The target is an alpha/beta fold hydrolase from Bacilli.

Target sequence: MQNGALSELLSHWKLENPYIIGHDFGGSTVLRTHLLNEVSFSKIILVDPVAVAPWGSTFFRHVKNYEDAFQGIPEYIHEEIVSTYVKGAMHKEVSVETLEGIKRPRLGKQGQEAFYRQIVQANQKYTDEVEPLYKSINVPVLILWGEEDTWIPLERGQKLHERVSTSSFVTIPEAGHLCRKINQQPCYLIY

Starting minibinder: GEVPEPRSLSGDDSEEEDEDYEEIVEEQIELALEIKKAHPDKEVVFVVYNENSGKYVAFRLKN

All structures and outcomes here are computed, and none has been measured by experiment.

The first variant is E27Q+N52Q. Binder E27 forms a salt bridge with target R180, and binder N52 hydrogen-bonds to target R106. Predicted binding is unaffected. Q27 still rests against R180, while Q52 bonds to the target backbone at G101, so the new contacts may offset the old.

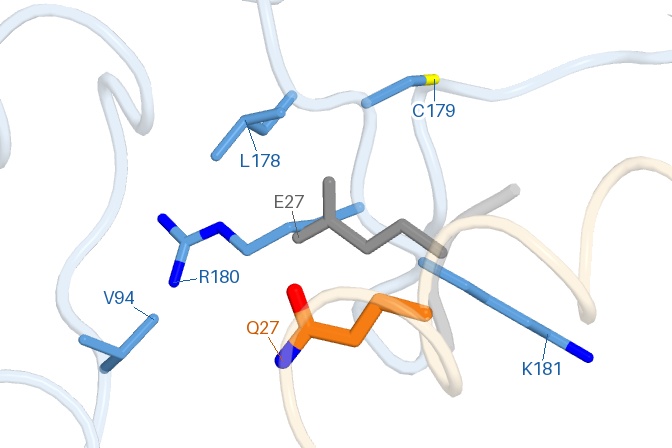
E27Q near target L178, R180 and K181, with the old side chain gray, the new one orange and target residues blue. The close-ups each come from a single predicted structure, whose polar contacts are dashed; the discussion ignores those that don't recur across predictions.

D20H+I24F changes two residues in the binder's helix that have no steady target contact. Modelled binding stays put. The pose shifts, with H20 against target G101 and F24 against I102 and L178, but these contacts bring no net gain.

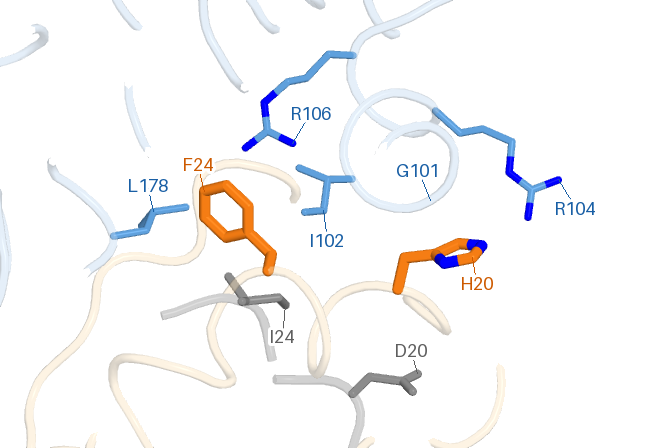
D20H+I24F near target G101, I102 and L178, with the old binder laid onto the new pose.

In E19L+Q28M, binder E19 has no steady partner, while Q28 lies against target H23 and L178 and hydrogen-bonds to the latter's backbone. Predicted affinity comes out ahead, making this the best design so far. The binder repositions, with L19 on target G101 and I102 and M28 on target V47. Nonpolar side chains plausibly suit these nonpolar surfaces, though neither swap is tested alone.

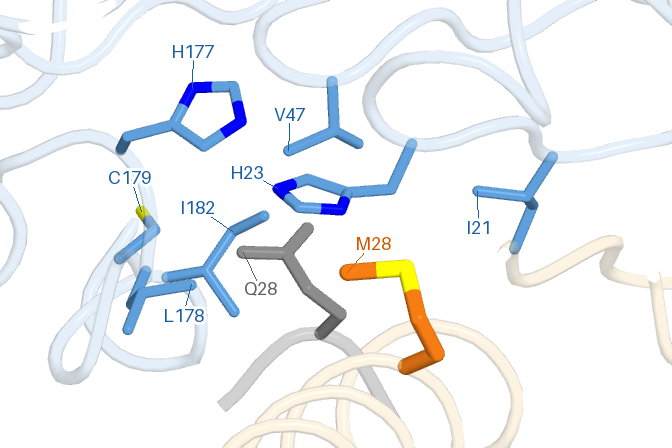
Q28M among target I21, H23, V47 and L178.

Next is D18A+A32V+R60M. Binder D18 and A32 graze target P105 and I21 respectively, and R60 lies on target W13 and L15. The swaps likely make a looser binder and are dropped. Each new residue keeps the same partners, so the contacts do not explain the loss.

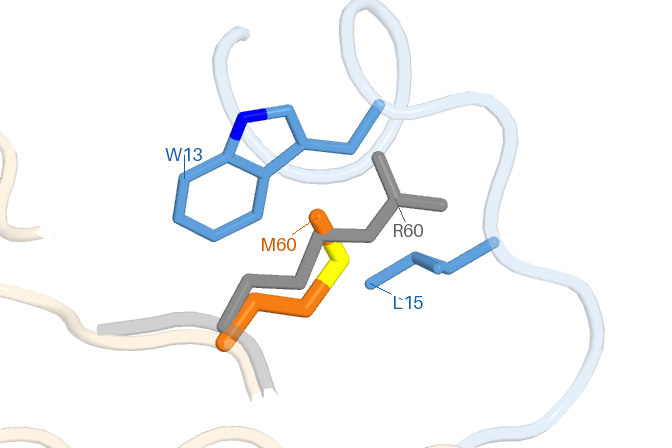
R60M beside target W13 and L15.

K42A+Y49R+V57Y replaces binder K42, which rests on target Y19, Y49, which rests on target F25, and V57, which has no steady contact. Computed binding is unaffected. A42 and R49 keep those partners and Y57 finds none, suggesting that these positions tolerate quite different side chains.

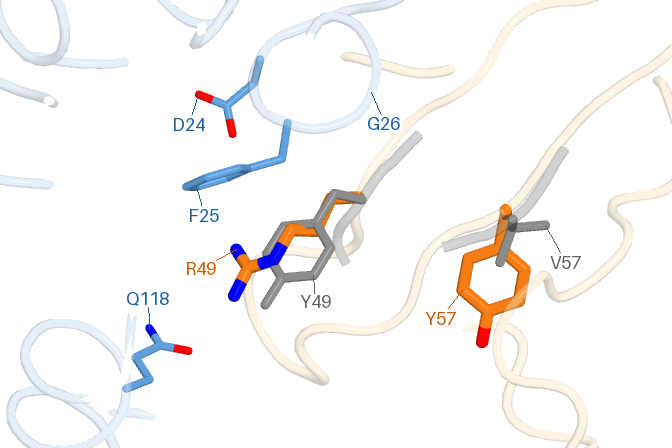
Y49R+V57Y, with target D24, F25 and G26.

With I24V+V44A, binder I24 starts out against target H23 and L178, while V44 only brushes target Y19 and I21. Predicted binding goes down sharply. V24 keeps its partners, and A44 brushes just Y19. Both swaps remove carbon, so poorer filling of the interface or the binder's own core may be responsible.

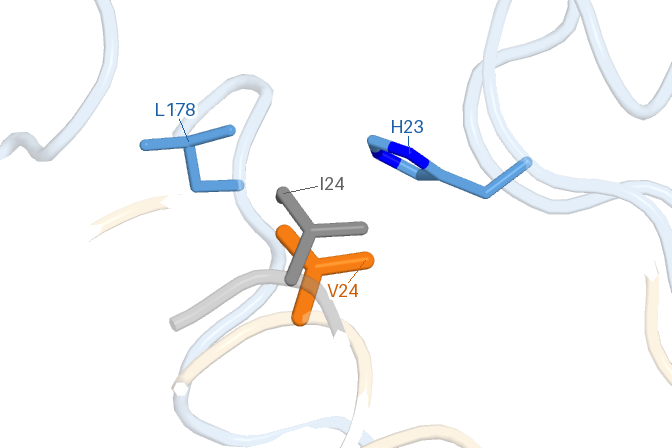
I24V beside target H23 and L178.

In E16D+D20E, binder E16 has no steady contact, while D20 now touches target I102 and forms a salt bridge with R106. Modelled affinity comes out even with the best design so far. D16 stays free, and the longer E20 keeps both partners and reaches target L178. Conserving the charges probably leaves little changed.

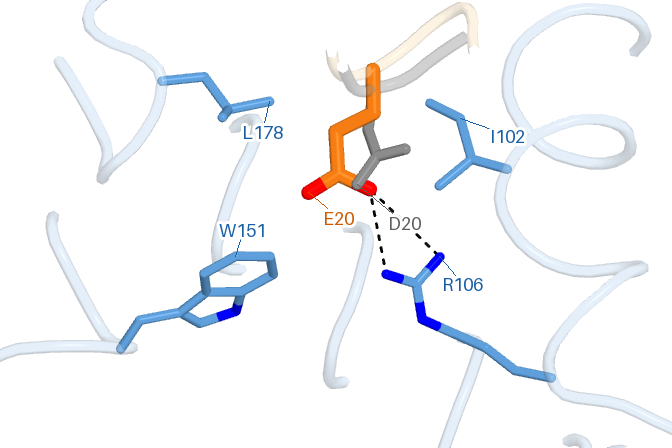
D20E among target I102, R106, W151 and L178.

L9F+L31I+N52W alters binder L9, on target A5 and L6, binder L31, on target I21, and binder N52, which skims target P105 and R106. The result is likely a looser binder. Yet F9 adds target L9, I31 adds I182 and Y188, and W52 spreads over a patch including I102, W151 and L178. Binder M28 and Y56 lose target V47 and T29, so the added bulk may unsettle packing elsewhere.

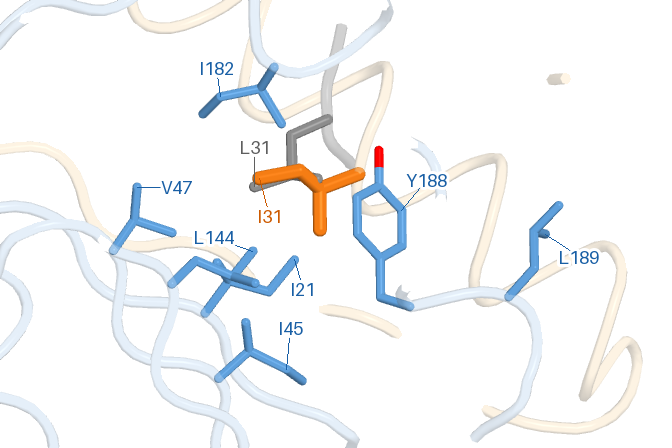
L31I near target I21, I182 and Y188.

The next variant is R7Y+A38R+F46W. Binder R7 lies on target L9 and W13, A38 has no steady partner, and F46 sits on target I21. Predicted binding is greatly diminished. Y7 and W46 keep the same partners, and R38 grazes target C187 and I190. Binder M28 and Y56 again lose V47 and T29, hinting at crowding that cannot be pinned on one swap.

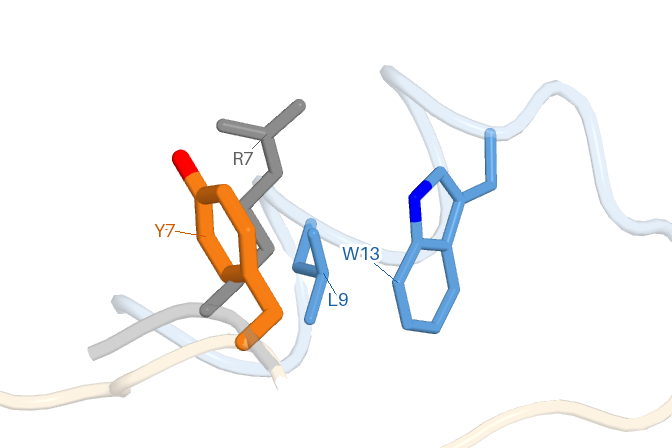
R7Y beside target L9 and W13.

In D20L+E30R+E51H, binder D20 and E51 both form salt bridges with target R106, D20 also touches I102, and E30 hydrogen-bonds to target N183. Computed binding goes up, and this becomes the best design so far. L20 packs against target I102, R106 and W151, while H51 hydrogen-bonds to D24 and touches W151. Binder D18 takes over the pairing with R106, and E27 pairs with R180. Covering W151 while keeping R106 paired may outweigh placing R30 near the like-charged R180.

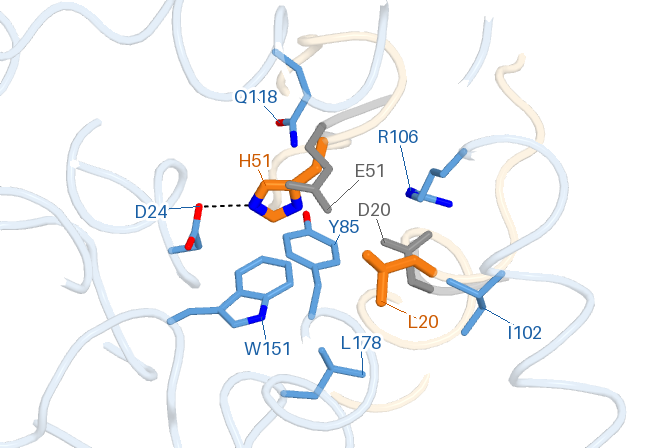
D20L+E51H among target D24, I102, R106 and W151.

E2Y+E16D swaps two binder loop residues with no steady target contact. Predicted affinity comes out ahead, so both swaps carry forward into the best design so far. Neither new residue gains a steady partner, although binder H39 now hydrogen-bonds to the backbone of target Y191. Any effect is presumably indirect, and the contacts do not show its source.

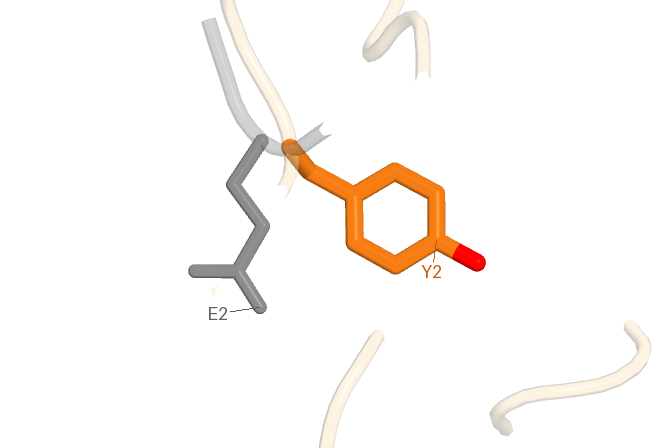
E2Y, with no target residue close enough to draw.

D18V+N52Q replaces binder D18, now paired with target R106, and N52, which only grazes that arginine. This likely makes a looser binder. V18 has no steady contact, Q52 skims the target around G101 and R106, and binder L19 and L20 lose packing. Since N52Q appeared earlier in a neutral variant, the lost salt bridge is the likelier cause.

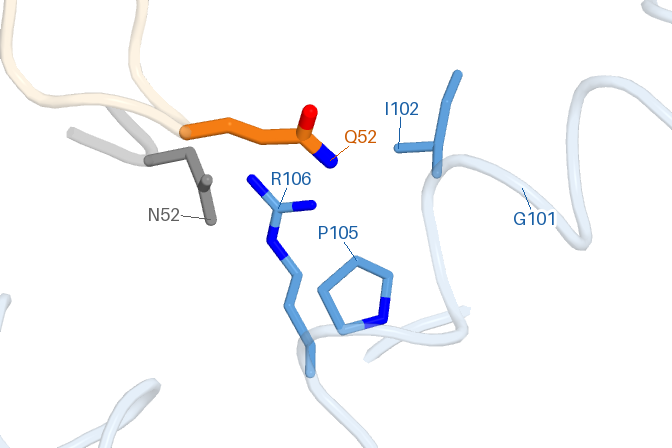
N52Q near target G101, I102, P105 and R106.

In E17H+E23L, binder E17 has no steady partner, while E23 touches target M90 and forms a salt bridge with R180. Modelled binding is unaffected. H17 stays free, and L23 keeps M90 but loses the bridge, perhaps cheaply because binder E27 can also pair with R180.

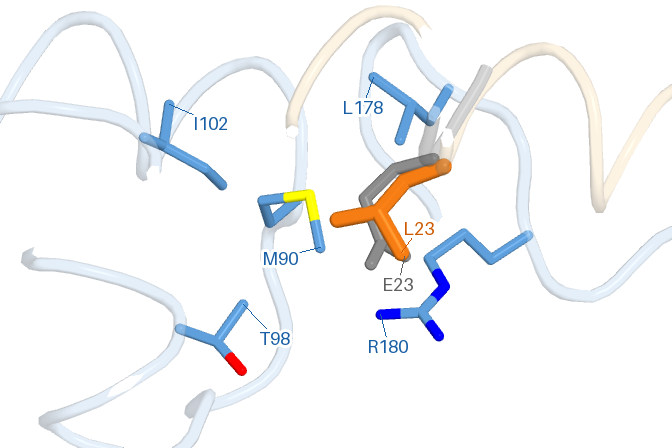
E23L near target M90, L178 and R180.

E23L+K42D again replaces binder E23, with its contacts to target M90 and R180, along with K42, which lies on target Y19. Predicted binding stays put. L23 keeps M90, and D42 keeps Y19 despite the reversed charge, suggesting that neither original charge is essential.

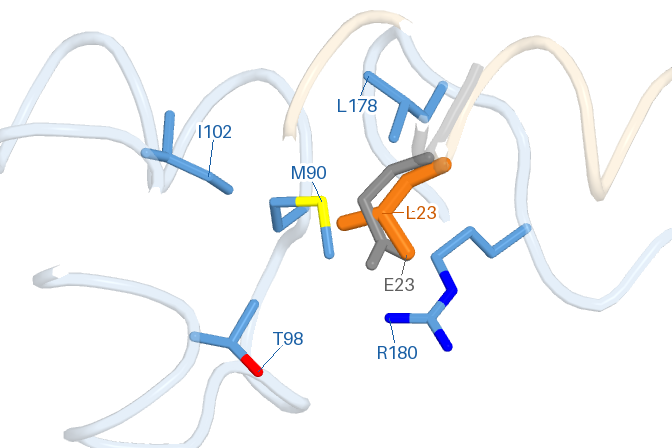
E23L among target M90, T98, I102 and R180.

L31F+V47T+A58N changes binder L31, against target I21, L144 and Y191, and binder A58, which grazes target L6, L9 and W13. Binder V47 packs against target L6, G26, T29 and V30, and its backbone bonds to I21 and H23. Computed affinity comes out far behind the best design so far. The pose shifts: F31 trades target Y191 for I45 and V47, and N58 presses on target L9. T47 keeps its backbone bonds but packs only against G26. Polar groups on this greasy surface probably cost binding, though the larger F31 may contribute.

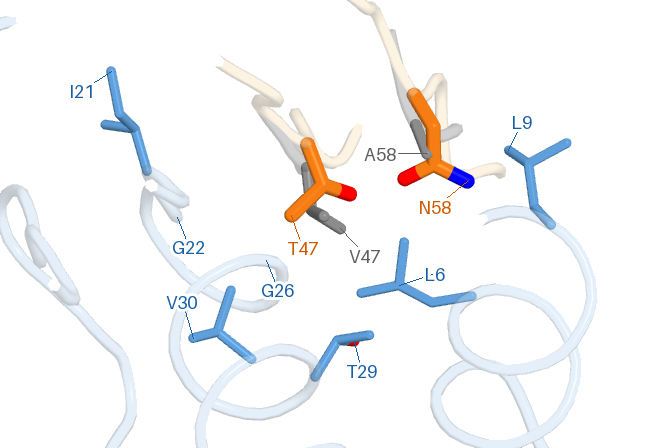
V47T+A58N among target L6, L9, G26, T29 and V30.

The best design overall combines E19L+Q28M, D20L+E30R+E51H and E2Y+E16D, and is predicted to bind far better than the start.

Final sequence: GYVPEPRSLSGDDSEDEDLLYEEIVEEMIRLALEIKKAHPDKEVVFVVYNHNSGKYVAFRLKN

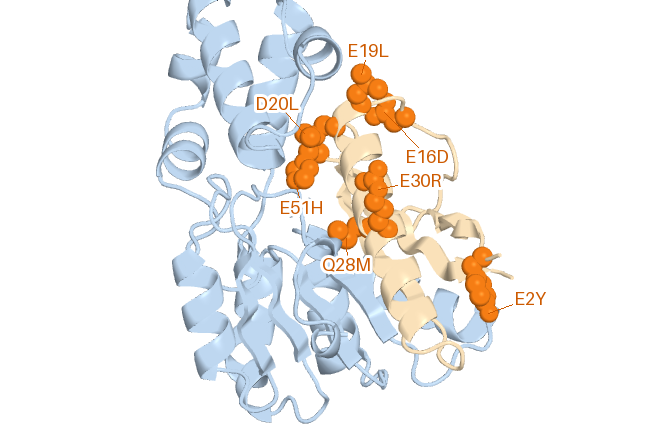
The final complex, with the target pale blue, the binder pale orange and the changed side chains as orange spheres.

The predictions favor a binder strand that pairs, through the backbones of E43, V45 and V47, with target Y19, I21 and H23. Binder V45 and V47 also cover the nonpolar target surface around L6, L10, W13 and V30. Along the binder's helix, they favor leucines at 19 and 20 against target I102 and W151, with I24, M28, L31 and I35 covering the stretch from target L178 and H23 to I21 and Y191.

The preferred polar contacts are an acid at binder 18 for target R106, an acid within reach of target R180, and histidine at binder 51 for target D24. Binder positions 23, 42 and 49 appear tolerant. Changes to avoid, each seen only in combination, are removing the acid at 18, shrinking 24 and 44, making 47 and 58 polar, and adding large aromatics at 7, 9, 31, 46 or 52, where extra bulk never comes with better predicted binding.